Substitutions in a minibinder against a Victivallis protease

The target was a retropepsin-like aspartic protease from Victivallis, possibly a single domain of it.

Target sequence: MDIFAFSLAYPKQADEIATPVSIGCCSEFCEKGDQPVHQCVAIWDTGATSSMIARHVAEKLGLHAIGQVRIAGVHGAQAANVYKIDLIFGNGMRIPEVKVSEAADGGGFDVLIGMDIIRQGVFIVDGSAGGTNVYFACPAISS

Starting binder sequence: MTEEEYAQAYYEEHLKPSEVFLEFIAKKYGVTVEQLKAAGAVSMPAPPKLKRDDPDYDEQASRWYQAWVKAAKQ

This is the structural model for those sequences.
């Protein structure tokens, strides 16, 4: 049984919790057939019910929508594409086929890691030493 | 001192010896700290905040990811 863990030190007060992440997809969910890999920044957000992907990242990867969800918008409800992506973290943690909804660009993230992932493990944010120390550990996650 | 050097110094003082976290996790999941490390458990410093409108943002994000991968293999 593999348990994945990491710790991250921000030397100053962090206004957001960010990690690097690699995003991939299998040929069923993107145009190219091979699994393209894009390395970017994930924001970890306990206030998000589910994970999201910025539009520009979905376009860069050529993701095929698997469906849509309705979200509140300026003109009432509007559709947002849903995709399946693989999340690949530097410590070897891989989460396949994560459902993410598309967010318009400008939200301050490439990928938003929500409670759908965070609740799978132990997440600690410790600002008591003047900087910000972040810890996460979880068992292997399958979709 | 560069921001990278400052971040490394903070890491050395406050996070690098985070064995307490690993011991807690090992006990919680019924594994050993050595099993956690063999599975890639790692502590690392964060770089300075990346700016999304920086022309080399993607390269900076990739360098951060690769540094994480390298640390986890040690």
């Amino acid at each position: 049984m593999d348990i994945f863990a990491f710790s991250l030190a921000y030397p100053k007060q962090a206004d957001e919790i960010a990690t690097p992440v690699s995003i991939g997809c299998c040929s069923e969910f993107c145009e190219k057939g091979d699994q393209p890999v894009h390395q970017c920044v994930a924001i970890w957000d306990t206030g998000a019910t589910s994970s999201m992907i910025a539009r520009h990242v979905a376009e860069k990867l050529g993701l095929h929508a698997i469906g849509q969800v309705r979200i509140a918008g300026v003109h009432g409800a509007q559709a947002a594409n849903v995709y399946k992506i693989d999340l690949i973290f530097g410590n070897g943690m891989r989460i396949p086929e994560v459902k993410v909804s598309e967010a318009a660009d400008g939200g301050g993230f490439d990928v938003l890691i929500g409670m759908d992932i965070i609740r799978q493990g132990v997440f600690i944010v410790d600002g008591s030493a003047g900087g910000t120390n972040v810890y996460f550990a979880c068992p292997a996650i399958s979709s | 001192m560069t921001e990278e050097e400052y971040a490394q110094a903070y890491y050395e003082e406050h996070l690098k010896p985070s064995e307490v976290f690993l011991e807690f996790i090992a006990k919680k999941y019924g594994v050993t700290v050595e099993q956690l490390k063999a599975a890639g458990a790692v502590s690392m410093p964060a770089p300075p905040k990346l700016k999304r409108d920086d022309p080399d943002y993607d390269e900076q994000a990739s360098r951060w990811y690769q540094a994480w991968v390298k640390a986890a293999k040690q």

All structures and binding effects described here were inferred by computation rather than observed.

The first design made the substitution A39N in the binder's second helix, where alanine only grazed the target's Ile3, Phe4 and Asn91. In silico, A39N raised affinity for the target, and this design became the template. Asn39 hydrogen-bonded to the backbone of target Ile3 and lay against Phe4, while binder Lys49 gained a salt bridge to target Glu16. The amide probably helped by reaching a backbone group that a methyl side chain could not satisfy.

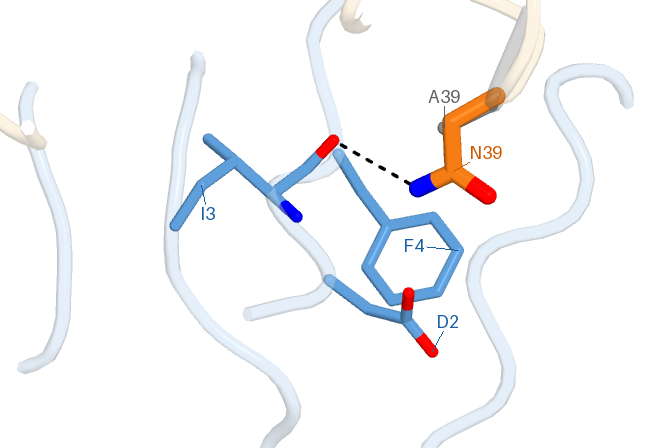
A39N is shown with target Asp2, Ile3 and Phe4, with the old side chain gray, the new one orange and target residues blue. In every panel, a dashed line is a polar contact in that particular model; the discussion ignores those that don't recur across predictions.

The second design combined Y6L and F21H in the first helix. Tyr6 had rested on target Pro11, and Phe21 on Ile124, Tyr135, Phe136 and Ala137. What the pair produced was much weaker predicted binding, so the template stayed. Leu6 made no lasting contact. His21 hydrogen-bonded to target Asp126 but let go of Phe136 and Ala137. A polar ring may suit this nonpolar patch poorly, though either substitution could have caused the loss.

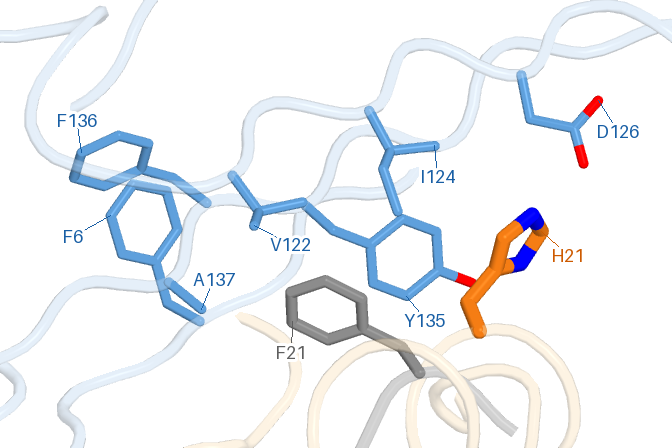
F21H is shown with target Val122, Ile124, Asp126, Tyr135, Phe136 and Ala137.

The third design paired A61V and A72P in the third helix, where Ala61 touched target Cys40 and Ala72 brushed Gly90 and Asn91. Under these substitutions, the modelled interface became far weaker, and both were dropped. Val61 added contacts with target Gln39 and Val41, but Pro72 held nothing, and binder Met44 and Ala46 lost their backbone hydrogen bonds to target Ala9. Proline lacks the backbone NH used in helical bonding, making it a plausible but unproven culprit.

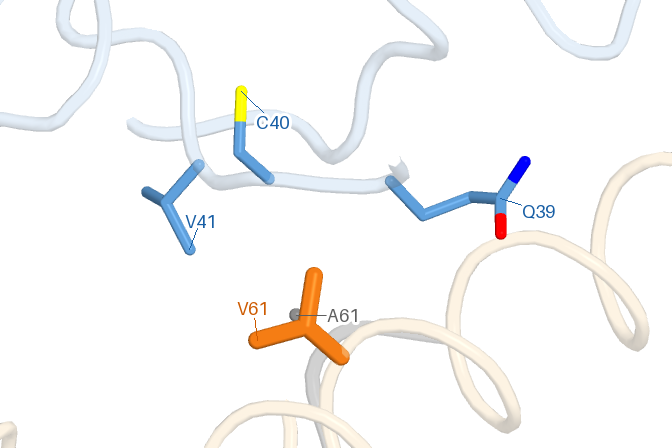
A61V is shown with target Gln39, Cys40 and Val41.

The fourth design introduced V42G in the binder's strand, where valine formed a backbone hydrogen bond with target Ser7. In silico, V42G left affinity about the same, and it was not carried forward. Glycine kept that bond, while contacts along the first helix were rearranged. The position apparently worked mainly through its main chain.

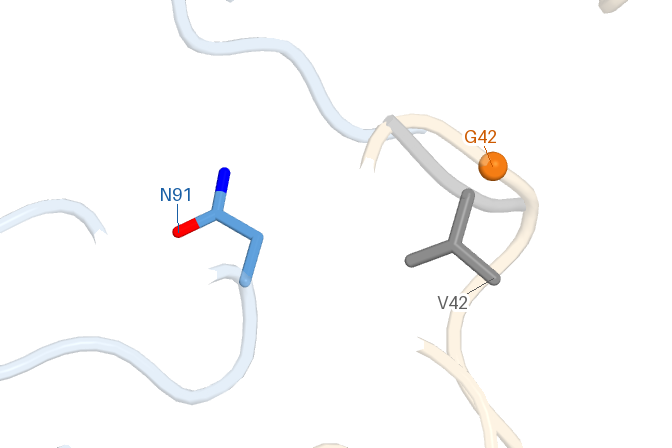
V42G is shown with target Asn91.

The fifth design made D58K in the third helix, replacing an aspartate that formed a salt bridge with target Lys60. What D58K produced was essentially unaltered predicted binding, and the template was retained. The new lysine put a positive charge near Lys60. Tolerance of this reversal suggested that the bridge was worth little, as is common where water screens the charges.

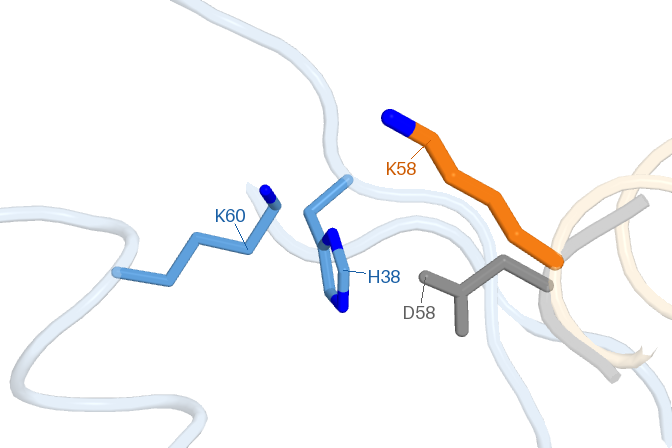
D58K is shown with target His38 and Lys60.

The sixth design joined Y29Q, in the first helix, with A41S, in a loop. Tyr29 had covered target Met1, Ile3 and Pro139, whereas Ala41 scarcely reached Ala5. Under the pair, the interface was predicted to become much weaker, and neither was kept. Ser41 settled against Ala5, but of the tyrosine's partners Gln29 retained only Ile3. Losing a broad ring from a hydrophobic patch was a likely cause, although the serine's share was unknown.

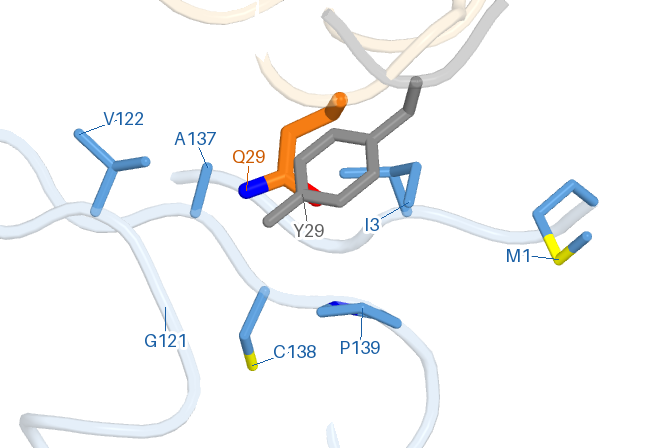
Y29Q is shown with target Met1, Ile3, Val122, Ala137 and Pro139.

The seventh design carried Y65D in the third helix. Tyr65 had spanned target Pro20, Val21, Ser22, Gln39, Phe89 and Gly90 and hydrogen-bonded to the backbone of Ile88. In silico, Y65D lowered affinity, so tyrosine remained. Asp65 touched Pro20 and hydrogen-bonded to Gln39, leaving the rest of the site. A short, charged side chain presumably could not replace the surface buried by the ring.

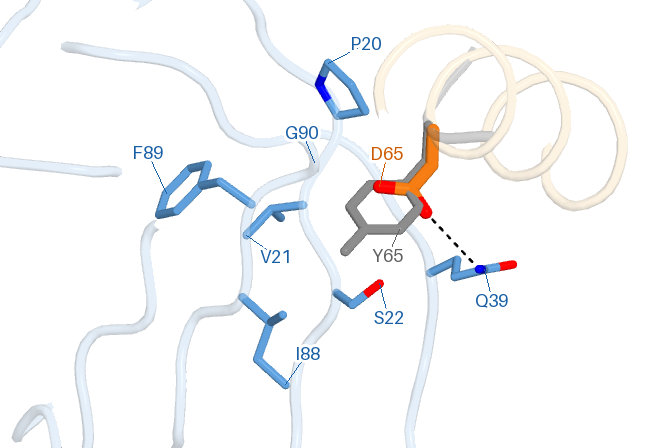
Y65D is shown with target Pro20, Val21, Ser22, Gln39, Ile88, Phe89 and Gly90.

The eighth design made V42I, again replacing the strand valine whose backbone bonded to target Ser7. What V42I produced was weaker computed binding, and it was set aside. Ile42 preserved the bond, and the contacts did not explain the decline. Since glycine had been tolerated, there may simply have been little room for a larger side chain.

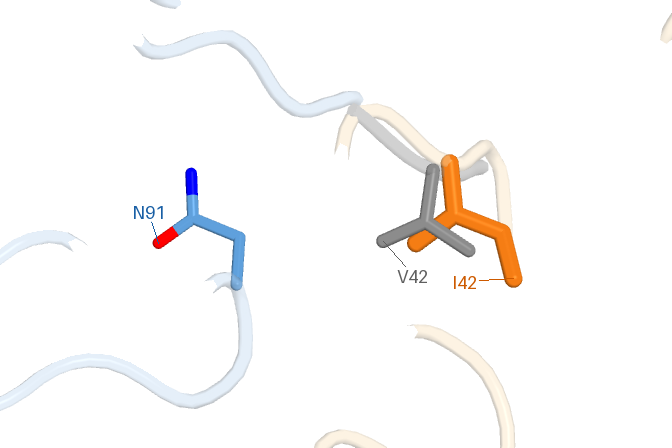
V42I is shown with target Asn91.

The ninth design introduced L15F in the first helix, where leucine lay against target Ser7, Leu8, Ala9 and Tyr135. Under L15F, the modelled interface became weaker, and the template stood. Phe15 had no persistent contact with the target. The rigid ring probably did not fit the space that leucine had occupied, so added hydrophobic bulk bought nothing.

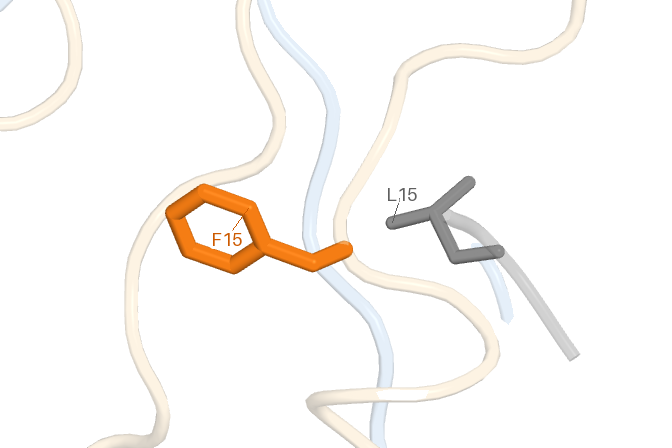
L15F is shown with the old binder laid onto the new pose and no target residue near enough to draw.

The tenth design combined Y65M and W68K in the third helix. Tyr65 occupied its site from target Pro20 to Gly90, and Trp68 touched Phe6, Thr19, Pro20, Phe89, Gly90 and Asn91. In silico, the pair lowered affinity sharply and was discarded. Met65 kept only Pro20 and Phe89, Lys68 disengaged, and binder Asn39 lost its hydrogen bond to target Ile3. Removing both rings likely left this largely nonpolar surface poorly covered, though the blame could not be divided.

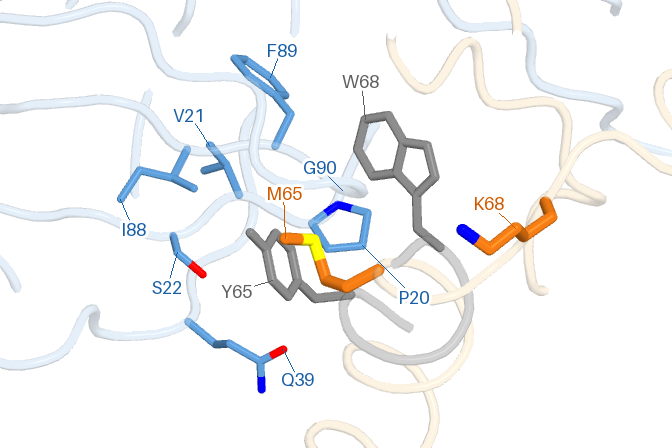
Y65M and W68K are shown with target Pro20, Val21, Ser22, Gln39, Ile88, Phe89 and Gly90.

The eleventh design paired Y29R with the loop substitution K49F. Tyr29 had contacted target Met1, Ile3 and Pro139, and Lys49 had formed a salt bridge with Glu16. What these produced was far weaker predicted binding, and both were rejected. Arg29 held only Ile3, and Phe49 merely skimmed target Lys12. The resemblance to the design containing Y29Q pointed toward the missing ring, but the lost bridge may also have mattered.

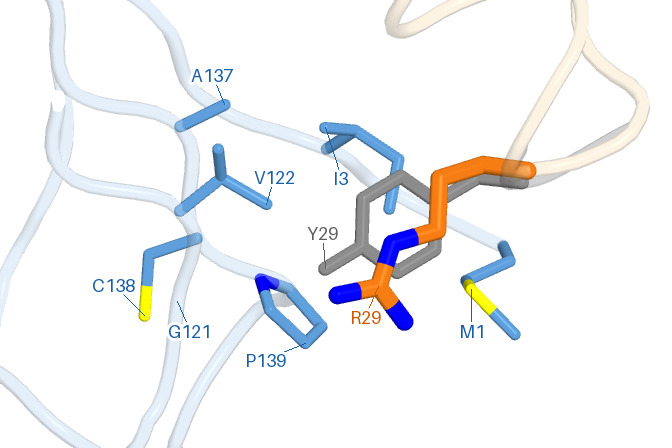
Y29R is shown with target Met1, Ile3, Val122, Ala137 and Pro139.

The twelfth design joined P17R, in the first helix, with Y57F, in the third. Pro17 had no regular target partner, while Tyr57 touched Val41 and Asp110 and hydrogen-bonded to the latter. Under the pair, the computed interface became stronger, and this design became the template. Arg17 lightly touched target Asp126, Ala129, Asn133 and Tyr135, and Phe57 kept only Val41. Binder His14 gained a hydrogen bond to target Ser7, and binder Tyr10 gained packing against Asn133. Replacing proline may have let the helix sit better, but neither substitution was tested alone.

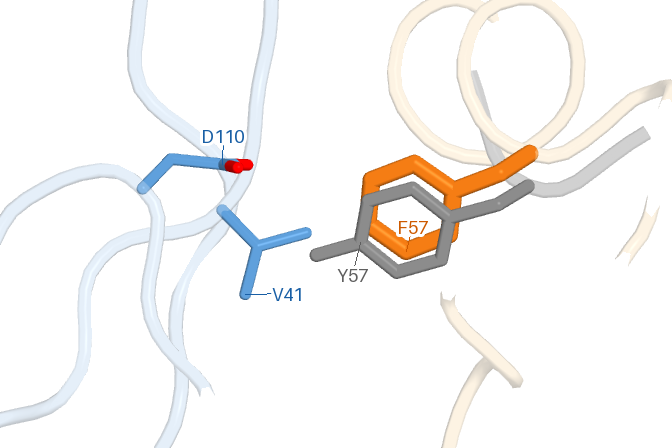
Y57F is shown with target Val41 and Asp110.

The thirteenth design combined Y29F and M44Q. Tyr29 still met target Met1, Ile3 and Pro139, and Met44, in the strand, made backbone hydrogen bonds to Ser7 and Ala9. In silico, the pair scarcely altered affinity, and it was not adopted. Phe29 retained Ile3 and Pro139, and Gln44 kept the backbone bonds. Alongside the glutamine and arginine variants, this suggested that position 29 needed the ring more than the hydroxyl.

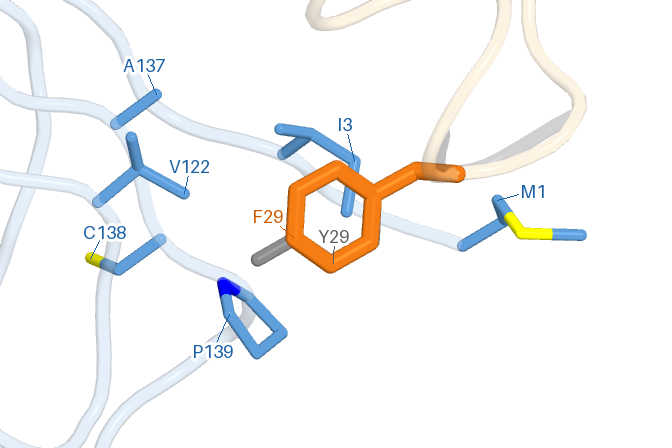
Y29F is shown with target Met1, Ile3, Val122, Ala137 and Pro139.

The fourteenth design made S18A and W68M. Ser18, in the first helix, just reached target Ser7 and Tyr135, while Trp68 lay over Phe6, Leu8, Thr19, Pro20 and Gly90. What they produced was nearly unaltered predicted binding, leaving the template in place. Ala18 made the same faint contacts, and Met68 retained Phe6, Pro20 and Gly90. Unlike the earlier lysine, methionine apparently supplied enough nonpolar surface, although Tyr65 was also present this time.

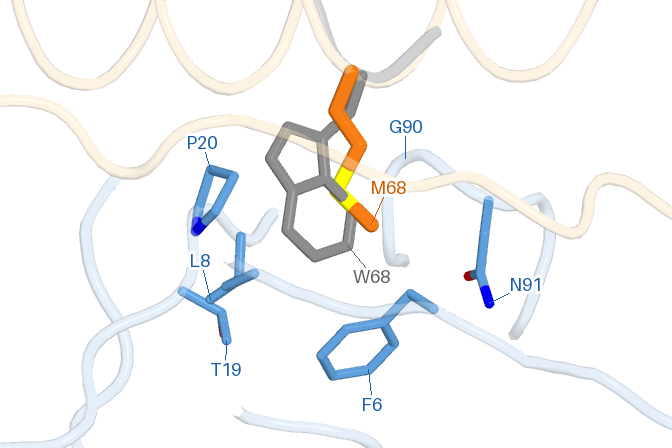
W68M is shown with target Phe6, Leu8, Thr19, Pro20, Gly90 and Asn91.

The fifteenth design introduced K49R at a loop lysine that, in this template, had no consistent target contact. Under K49R, the modelled interface became neither clearly stronger nor weaker, and lysine stayed. Arg49 found no stable partner either, so the exchange probably had little to act on.

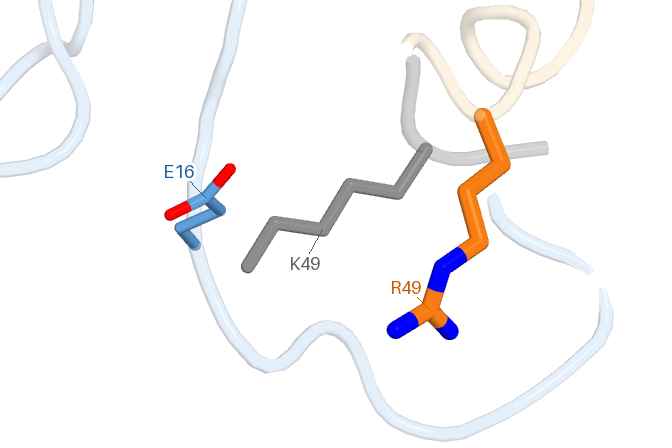
K49R is shown with target Glu16.

The sixteenth design paired N39R and V42F. Asn39 bonded to the backbone of target Ile3 and touched Phe4, while Val42 now made backbone bonds to Ala5 and Ser7 and touched Phe6. In silico, the pair lowered affinity and was not retained. Arg39 traded the asparagine's contacts for a salt bridge to target Asp2 and contact with Met93. Phe42 lay against Ala5, Phe6 and Ser7 but lost the backbone bond to Ala5. Either lost hydrogen bond could have contributed, and crowding at position 42 would agree with the isoleucine result.

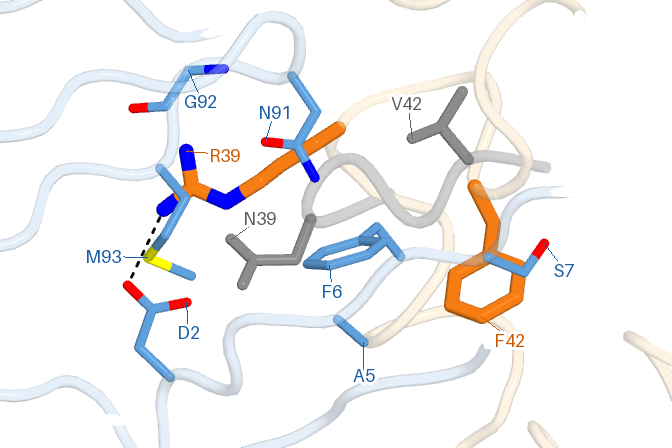
N39R and V42F are shown with target Asp2, Ala5, Phe6, Ser7, Asn91 and Met93.

The seventeenth design made A61I at the alanine touching target Cys40. What A61I produced was roughly unaltered predicted binding, and it was not kept. Ile61 added target Gln39, while binder Arg52 lost its hold on target Gly108 and Phe109, so gain and loss may have cancelled. Tolerance of a branched side chain here made A72P the likelier problem in the third design, though the templates differed.

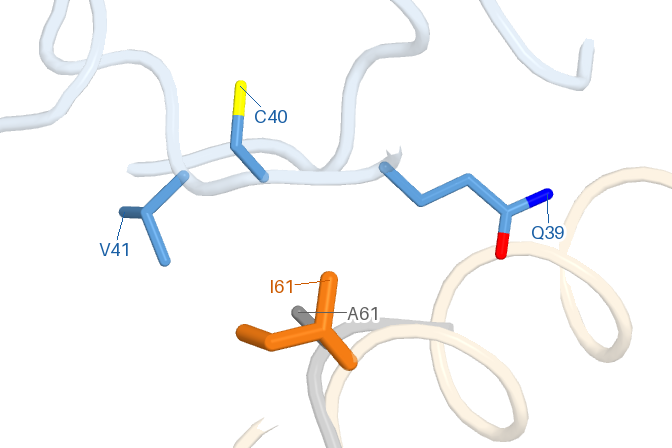
A61I is shown with target Gln39, Cys40 and Val41.

The best design overall was the twelfth, carrying P17R, A39N and Y57F. It was predicted to bind far better than the starting design, and its interface was modelled with confidence.

Final binder sequence: MTEEEYAQAYYEEHLKRSEVFLEFIAKKYGVTVEQLKANGAVSMPAPPKLKRDDPDFDEQASRWYQAWVKAAKQ

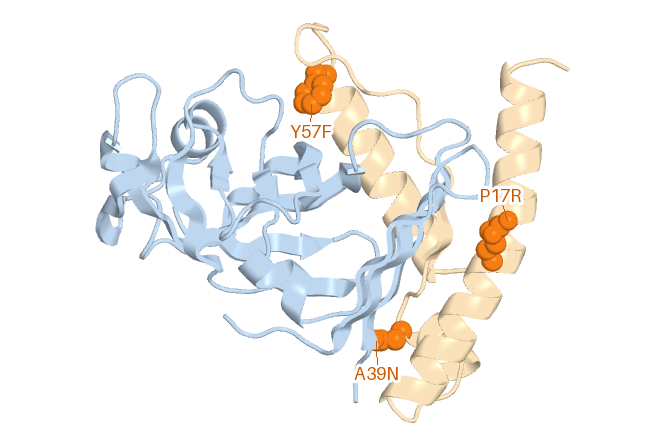
The final complex is shown with the target pale blue, the binder pale orange and side chains that differ from the start as orange spheres.

For this target, the predictions favored a binder strand pairing through the backbones of positions 42 and 44, and of neighboring 46, with target Ala5, Ser7 and Ala9, flanked by hydrophobic helical contacts. They favored tyrosine at binder position 65 between target Pro20 and Phe89, leucine at 15, and asparagine at 39 to bond with the backbone of target Ile3. With less certainty, because the substitutions came in pairs, they favored aromatic rings at 6, 21 and 29, a sizable nonpolar side chain at 68, and Arg17 together with Phe57.

The charge at binder position 58 and the choice of lysine or arginine at 49 mattered little to predicted binding, and position 61 tolerated isoleucine. The predictions argued against side chains larger than valine at 42, phenylalanine at 15, probably proline at 72, and polar or charged replacements for the rings that covered the target's hydrophobic patches.